Our target is an HPr domain-containing protein from Lachnospiraceae, and our binder is an antibody Fv. The site spans helices, neighboring loops and a bit of strand, with acidic residues beside a hydrophobic patch.

Here is the target: METVKISIPDSEAVNDFVNKTSSFSFDLNLGRGSRIVDAKSFLGVLFLGIGNVCDLSAPKEYMHLVEEKLGEYVVKSASKAS

And here is the starting antibody: VH: QVQLKESGPGLVAPSQSLSITCTVSGFSLTSYDVNWVRQPPGKGLEWLGMIFGFGITAYNSALKSRLSISKDNSKSQVFLKMNSLHTDDTARYYCARTFRASLDYWGQGTTLTVSS VL: DIQMTQSPASLSASVGETVTITCRASGNIYGLLAWYQQKQGKSPQLLVYYTDKLADGVPSRFSGSGSGTQYSLKINSLQPEDFGSYYCQHKYDPLLTFGGGTKLEIK

Co-folded model of the target and the binder:
């Protein structure tokens, strides 16, 4: 599992994000601190994710699909390692 | 075509309450968030608060005790209420729609004057 | 809470010049920064969102850049219609904060 930082900044973005994550055949998790939800769960994304910078976790072999489909939501840190 | 329009009382006495209505068209209030922003004469922009599509609200911490934001989805209306008005609450009040951490559509604003 | 420091507060420039307006955040805002133009007596208009993405209909002479805590709006080859006030804004959920503004005046 690898992680990428994302922002889902508004209500319309939550709808779009969940529609896209629901199209993946692999598991995705959304985390903030010690809290983790299914990134395909509308209510989980709404209550944990909306308006926050969160960690999106997916299998390493599928991370390129995550960045392709969800690239709009991927944020860049000032101190990013890659 | 997305539109927002504010309507309010124009002139209010100090210590009274403000009620401003934002009427929207071209989008659903269940899908989009709406913000309130004010601008005192000759000064900059100040965010007051917002209501999410799902009805959760958030407020500027400095004003939270005096503010209430609500909406009626079926009427396409968002409401701002502010209690205990001061003369320095005199400003132009805007409603604006959230898009991707920004405010993409704004109303024309309505002027509130707080004066004896 | 994140504070935004916008500079300069005012700027005089001639048509055809290139100007840069800067915005500094008190903490990392992850590129969640927008720029607005406000002409006298008008509502603000969105210019840039997500640091560097132009809003629909905004001329390409406007560009945004930055990361972390430091962000800039650049206006190449100023036109007469570009004079007015400019504001940066970030959204750090749920809070939304504007910079203090920059008044851009004709020299």
């Amino acid at each position: 599992m690898e992680t990428v930082k994302i922002s889902i900044p508004d209500s319309e973005a939550v709808n779009d994000f969940v529609n896209k994550t629901s199209s993946f055949s692999f598991d995705l998790n959304l985390g903030r601190g010690s809290r983790i939800v299914d990134a395909k769960s509308f209510l989980g994304v709404l209550f944990l994710g909306i308006g926050n910078v969160c960690d999106l976790s997916a299998p390493k072999e599928y991370m390129h699909l995550v960045e392709e489909k969800l690239g709009e939501y991927v944020v860049k840190s000032a101190s990013k390692a890659s | 075509q997305v539109q927002l329009k504010e309507s309010g009382p124009g002139l209010v006495a100090p210590s009274q309450s403000l009620s401003i209505t934002c009427t929207v068209s071209g989008f659903s209030l269940t899908s989009y968030d709406v913000n309130w922003v004010r601008q005192p004469p000759g000064k900059g922009l100040e965010w007051l608060g917002m209501i999410f599509g799902f009805g959760i609200t958030a407020y500027n911490s400095a004003l939270k005790s005096r503010l209430s934001i609500s909406k009626d989805n079926s009427k396409s209306q968002v409401f701002l209420k502010m209690n205990s008005l001061h003369t320095d609450d005199t400003a132009r009040y805007y409603c604006a729609r959230t898009f991707r951490a920004s405010l993409d559509y704004w109303g024309q604003g309505t002027t509130l004057t707080v004066s004896s | 809470d994140i504070q935004m420091t916008q500079s300069p507060a005012s700027l005089s420039a001639s048509v055809g010049e290139t100007v840069t307006i800067t915005c500094r955040a008190s903490g990392n805002i992850y590129g969640l920064l927008a720029w607005y133009q406000q002409k006298q007596g008008k509502s603000p208009q969105l210019l840039v969102y997500y640091t560097d993405k132009l809003a629909d209909g905004v001329p390409s002479r406007f560009s945004g850049s930055g990361s972390g805590t430091q962000y800039s709006l650049k206006i190449n080859s100023l036109q007469p219609e570009d004079f007015g006030s400019y504001y940066c804004q970030h959204k750090y959920d749920p809070l939304l904060t504007f910079g203090g503004g920059t008044k851009l005046e004709i020299k």

Residues are numbered sequentially along each chain, rather than by an antibody convention. Every structure and binding effect here is computed and would need an experiment to confirm it.

We begin with heavy-chain F54L and R100G. Phe54 rests against target Ser11, Phe42 and Leu46, while Arg100 forms salt bridges with target Asp10, Glu12 and Glu72. The predicted binding outlook is strongly negative, and no reliable pose emerges. Losing an aromatic ring or a positive charge could each be responsible.

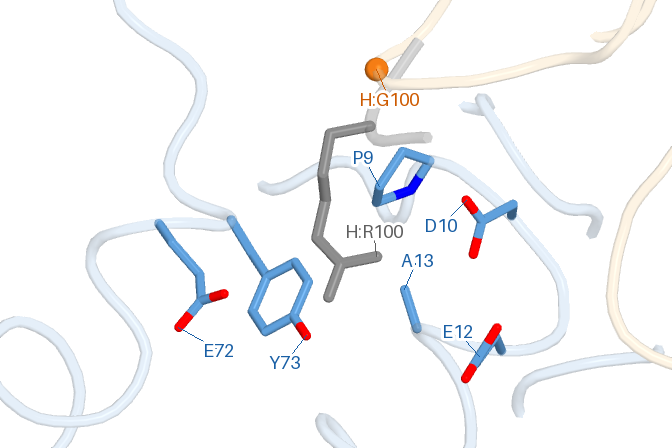
Heavy-chain R100G near target Asp10, Glu12 and Glu72, with the old side chain gray, the new orange and target residues blue. Each close-up shows one of several predicted models, with close polar atoms joined by dashes; the text counts only contacts that most of the models share.

Next come heavy-chain G53Y and F54V with light-chain L32S and Y50Q. Besides Phe54, these affect Gly53, whose backbone hydrogen-bonds to target Ser11; Leu32, against target Ser7; and Tyr50, grazing target Pro9 and Glu72. This mutant is predicted to bind far less tightly than the parent sequence. Its placement is uncertain, and we cannot single out a cause.

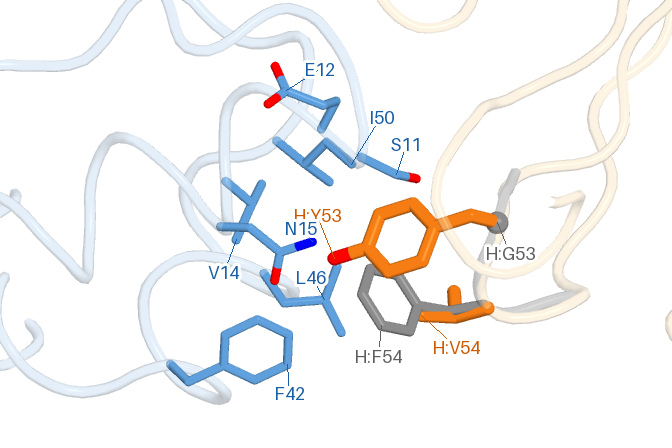
Heavy-chain F54V and G53Y, overlaid on the parent pose, near target Ser11, Phe42 and Leu46.

Now take heavy-chain D33S and light-chain D93V. Asp33 hydrogen-bonds to target Ser11, and Asp93 pairs backbones with target Gly51. With both in place, modelled binding is much weaker, without a dependable pose. Perhaps the shorter serine cannot reach target Ser11.

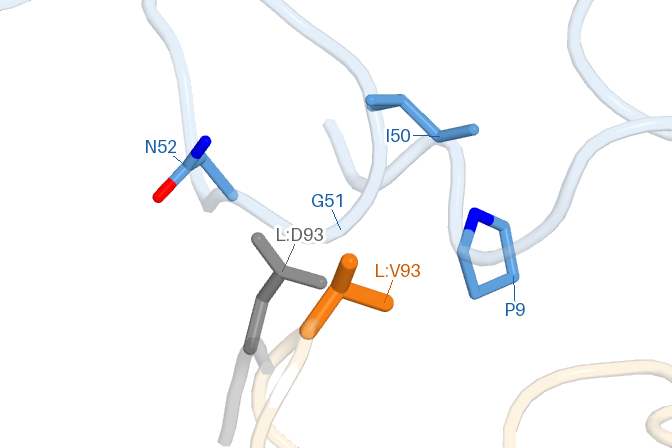
Light-chain D93V, overlaid on the parent pose, near target Ile50 and Gly51.

We turn to heavy-chain G53Q, F54Y and F99W with light-chain L32Y. The only new position is Phe99, which brushes target Asp10. Once these are made, the antibody is expected to grip far more loosely. No pose is convincing; every side chain grows, so crowding is plausible.

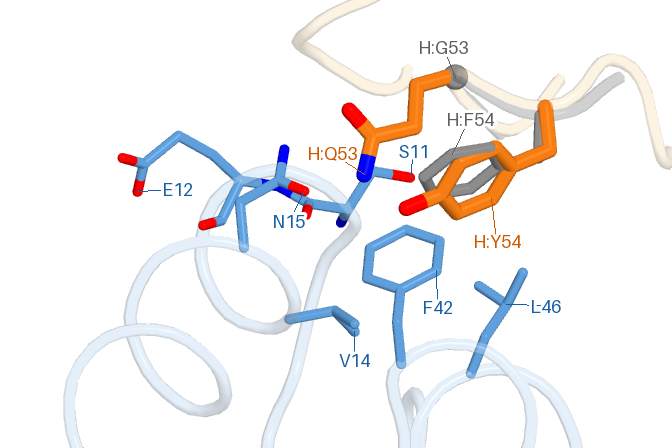
Heavy-chain F54Y and G53Q, overlaid on the parent pose, near target Ser11, Phe42 and Leu46.

Another mutant combines heavy-chain F54Y and F99N with light-chain D93K, changing the residues beside target Phe42, Asp10 and Gly51, respectively. The computed outlook is sharply unfavorable. Without a trustworthy pose, we cannot separate the added hydroxyl, the lost ring and the reversed charge.

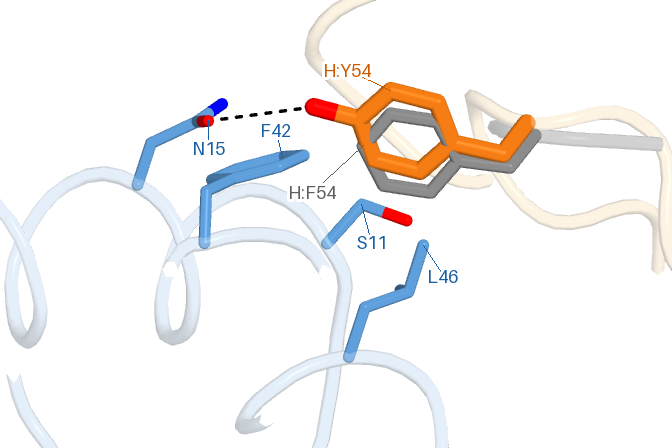
Heavy-chain F54Y near target Ser11, Phe42 and Leu46.

Consider heavy-chain Y32K, D33T and R100N. Tyr32 lies against target Glu12, Asp33 holds target Ser11, and Arg100 faces the acidic cluster. This mutant is predicted to bind much less tightly, and finds no settled position. Disturbing the polar contacts at 33 and 100 together may be costly.

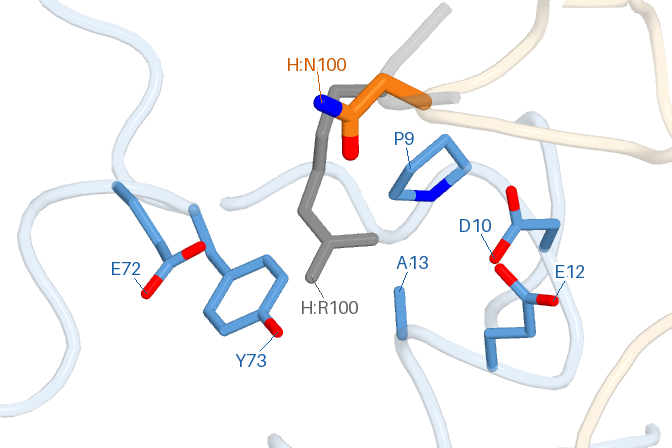
Heavy-chain R100N near target Asp10, Glu12 and Glu72.

Then we have heavy-chain S31N, F54R and F99Y. Ser31 pairs backbones with target Glu12, while the phenylalanines meet the hydrophobic patch and target Asp10. With these mutations, predicted binding is far weaker. The pose is unresolved, though a charged arginine would seem poorly suited to that oily patch.

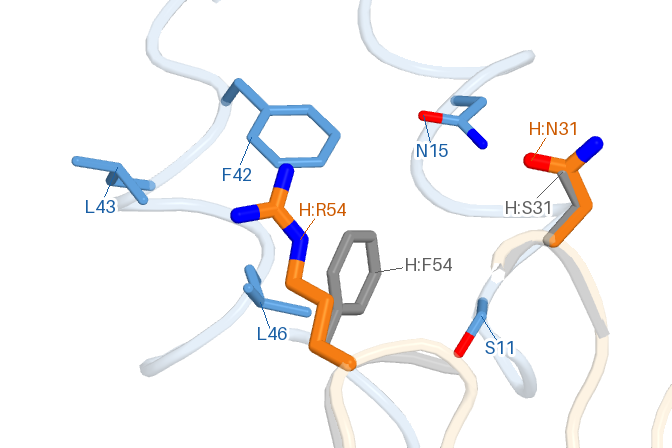
Heavy-chain F54R and S31N, overlaid on the parent pose, near target Ser11, Phe42 and Leu46.

Next are heavy-chain F54S and A101W with light-chain Y30R. Phe54 covers the patch, Ala101 grazes target Pro9 and Asp10, and Tyr30 leans on target Val53 and Val75. The modelled grip becomes far looser, with no credible pose. Polar replacements at separate hydrophobic contacts could explain it, as could the tryptophan's bulk.

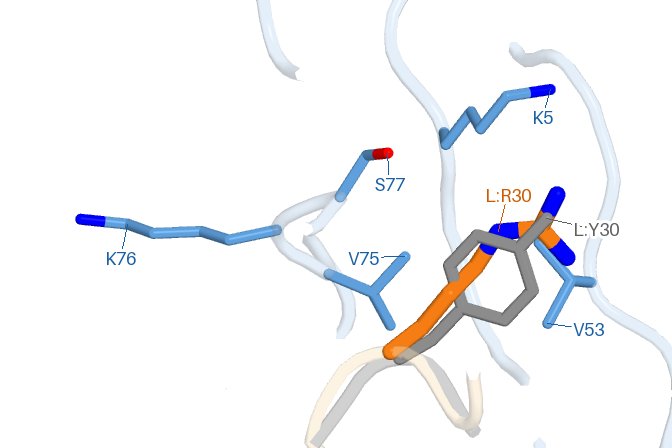
Light-chain Y30R, overlaid on the parent pose, near target Val53 and Val75.

Now consider heavy-chain F52Y and light-chain T51A. Phe52 sits against target Ile50, and Thr51 has no lasting contact. The predicted outlook is positive, and this becomes the parent sequence. Tyr52 keeps the Ile50 contact, while Ala51 just reaches target Lys76. These small differences do not explain the gain or tell us which mutation supplies it.

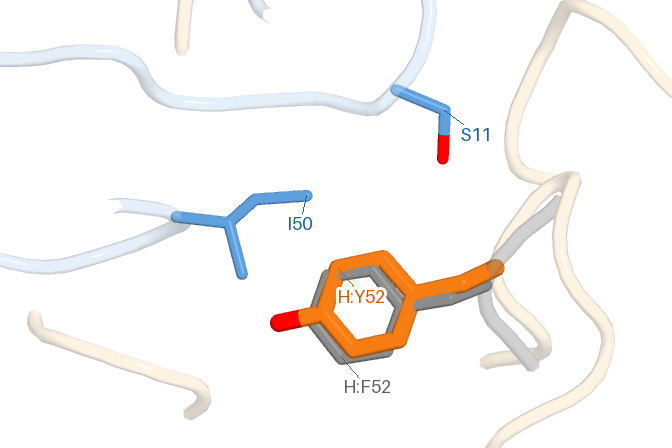
Heavy-chain F52Y near target Ser11 and Ile50.

On that background come heavy-chain Y32K and G53A, where Tyr32 touches target Glu12 and Gly53 bonds to target Ser11. This mutant is predicted to bind about as tightly as the parent sequence, which we keep. Ala53 preserves the backbone bond, and Lys32 forms a salt bridge with target Glu12. However, heavy-chain Arg100 loses its bridges to target Asp10 and Glu12, and heavy-chain Ser31 its backbone bond, so the changes may cancel.

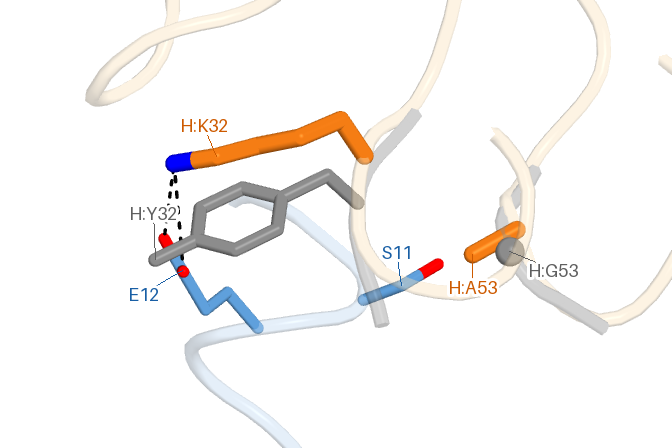
Heavy-chain Y32K and G53A near target Ser11 and Glu12.

Next we combine heavy-chain T98S and A101G with light-chain Y30L and D93Y. The old residues touch, in order, target Asp10, Pro9, the Lys5–Val53–Val75 surface, and Gly51. With these in place, computed binding is about the same, so the parent sequence stays. Ser98 still touches target Asp10, Gly101 gains a backbone bond to it, and Tyr93 covers target Ile50 and Gly51. Leu30 only skims the valines, which may offset those gains.

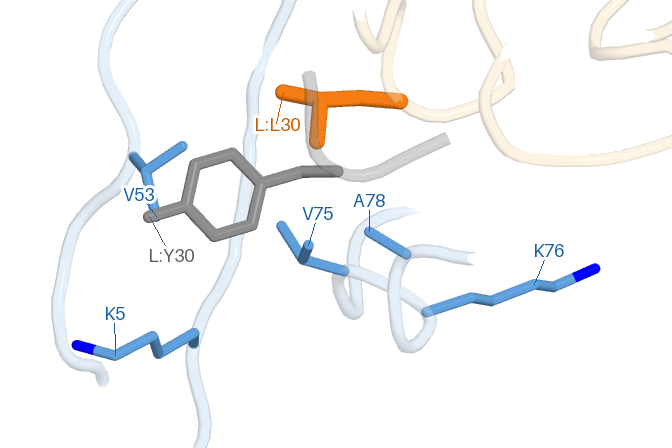
Light-chain Y30L near target Lys5, Val53 and Val75.

Take heavy-chain G53H and F54Q. Gly53 bonds to target Ser11, and Phe54 now rests on target Ser11 and Leu46. Once both are made, the expected grip is much looser, and the pose is unclear. Alanine was tolerated at 53, but histidine may be too large, and glutamine may cover the patch poorly.

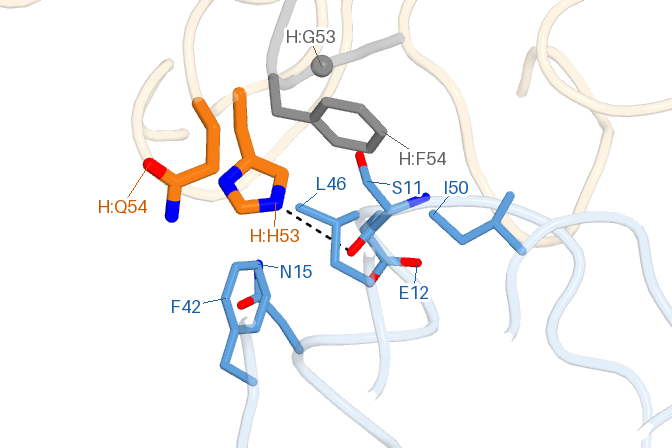
Heavy-chain F54Q and G53H near target Ser11, Phe42 and Leu46.

We move to heavy-chain D33Y and light-chain L32F. Asp33 bonds to target Ser11 but lies near the like-charged target Asp10; Leu32 touches target Ser7. The predicted outlook is very poor, with no reliable placement. Any relief of repulsion may be outweighed by lost hydrogen bonds or added bulk.

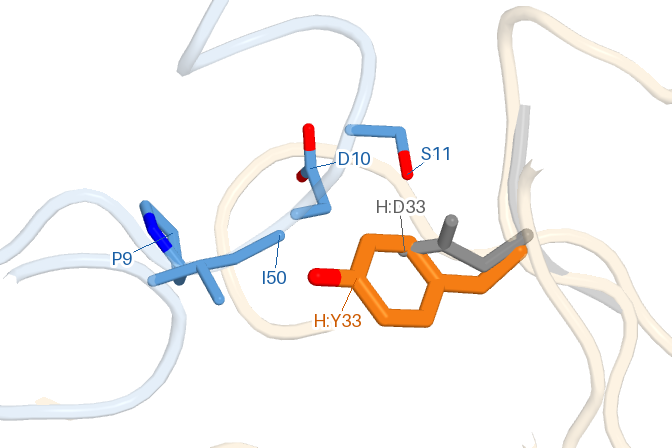
Heavy-chain D33Y, overlaid on the parent pose, near target Asp10 and Ser11.

Now come heavy-chain F54M and R100A, replacing the ring on target Leu46 and the arginine among the target's acidic residues. This mutant is predicted to bind far less tightly, again without a firm pose. As in our first mutant, ring and charge disappear together, so either could matter.

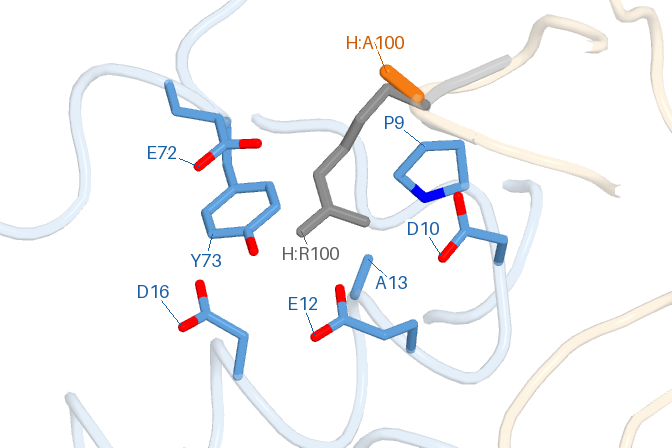
Heavy-chain R100A, overlaid on the parent pose, near target Asp10, Glu12 and Glu72.

Next are heavy-chain S31N and Y52W with light-chain L32S and Y50W. The old residues meet target Glu12, Ile50, Ser7, and Pro9 with Glu72, respectively. With these mutations, modelled binding is much weaker. The tryptophans may not fit, but there is no dependable pose to check.

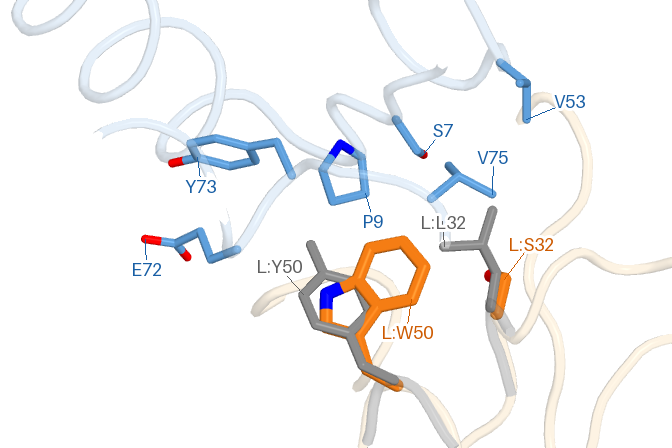
Light-chain Y50W and L32S near target Ser7, Pro9 and Glu72.

Consider heavy-chain R100K with light-chain Y92V and P94N. Arg100 makes its salt bridges and a backbone bond to target Asp10, Tyr92 grazes target Gly51, and Pro94 has no steady partner. The antibody is now predicted to grip far more tightly, giving us a new parent sequence. Lys100 keeps the backbone bond but no salt bridges, and Val92 still grazes target Gly51. Asn94 takes over the backbone bond to Gly51 from light-chain Asp93, and heavy-chain Tyr32 gains a hydrogen bond to target Glu12. Replacing proline frees a backbone NH, which may help, although no mutation is isolated.

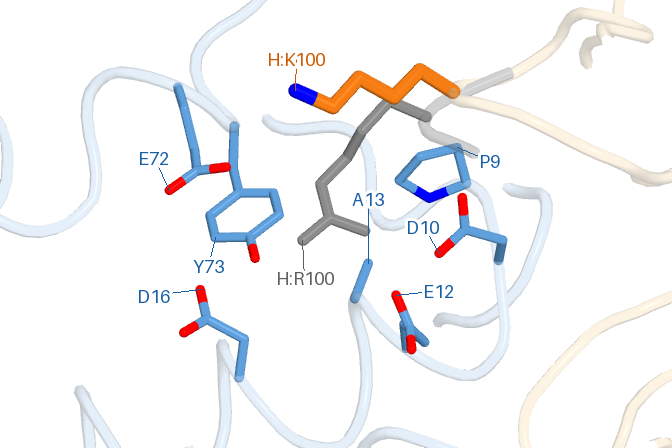
Heavy-chain R100K near target Asp10, Glu12 and Glu72.

From there we try heavy-chain Y52F and light-chain Y50N. Tyr52 rests on target Ile50, and Tyr50 brushes target Pro9 and Glu72. The computed outlook is strongly negative. Phe52 keeps its contact, Asn50 loses touch with the target, and new hydrogen bonds even appear elsewhere. The contacts do not explain so large a drop; either tyrosine may matter more than it appears.

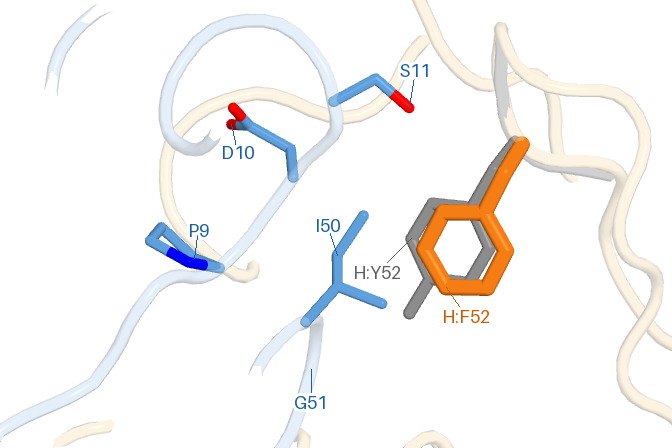
Heavy-chain Y52F near target Ser11 and Ile50.

Now take heavy-chain S31K, F54Y and A101V with light-chain L95T. Ser31 skims target Ser11 and Glu12, Phe54 covers target Ser11, Phe42 and Leu46, Ala101 grazes target Pro9, and Leu95 has no regular contact. This mutant is predicted to bind more tightly than the parent sequence, and replaces it. Lys31, Tyr54 and Thr95 leave their contacts unchanged, while Val101 settles against target Pro9, a possible source of the gain. Tyrosine evidently can fit at 54, so the earlier losses with F54Y may reflect its companion mutations or the background.

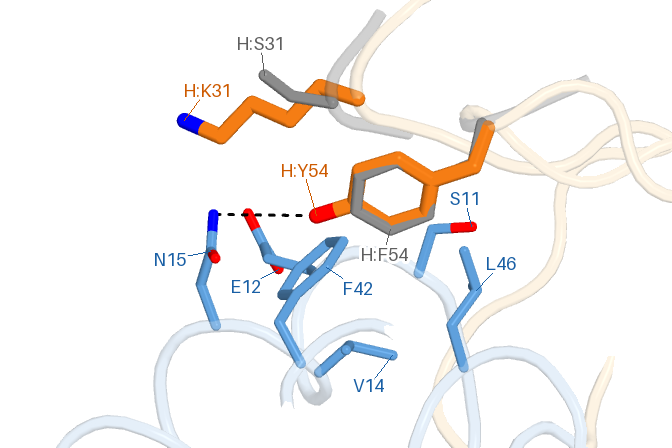
Heavy-chain F54Y and S31K near target Ser11, Glu12, Phe42 and Leu46.

That is our best design overall, with a confidently modelled interface and predicted binding far better than at the start. It carries heavy-chain S31K, F52Y, F54Y, R100K and A101V, and light-chain T51A, Y92V, P94N and L95T.

Its sequence is: VH: QVQLKESGPGLVAPSQSLSITCTVSGFSLTKYDVNWVRQPPGKGLEWLGMIYGYGITAYNSALKSRLSISKDNSKSQVFLKMNSLHTDDTARYYCARTFKVSLDYWGQGTTLTVSS VL: DIQMTQSPASLSASVGETVTITCRASGNIYGLLAWYQQKQGKSPQLLVYYADKLADGVPSRFSGSGSGTQYSLKINSLQPEDFGSYYCQHKVDNTLTFGGGTKLEIK

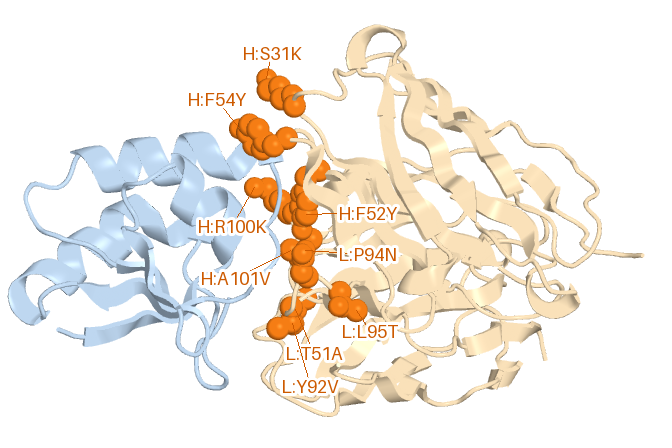
The final complex, with the target pale blue, the antibody pale orange and side chains differing from the start as orange spheres.

So what does this target want? On the heavy chain, the predictions favor tyrosine at 52 against target Ile50, and an aromatic ring at 54 with Ile56 over target Phe42, Leu46 and Phe47. They favor Asp33 and a small residue at 53 to hydrogen-bond target Ser11, and Tyr32 beside target Glu12. Position 100 appears to suit a positive residue whose backbone bonds to target Asp10, though its salt bridges seem dispensable. Valine at 101 fits against target Pro9.

On the light chain, they favor Tyr30 over target Val53 and Val75, Leu32 beside target Ser7, Asp52 paired with target Lys76, and Asn94 bonding through its backbone to target Gly51.

Finally, the predictions argue against bulk at heavy-chain 53, nonaromatic residues at 54, removing the charge at 100, and replacing heavy-chain Asp33 or Phe99, or light-chain Leu32 or Tyr50. These mutations always came in combinations, so each caution remains an inference.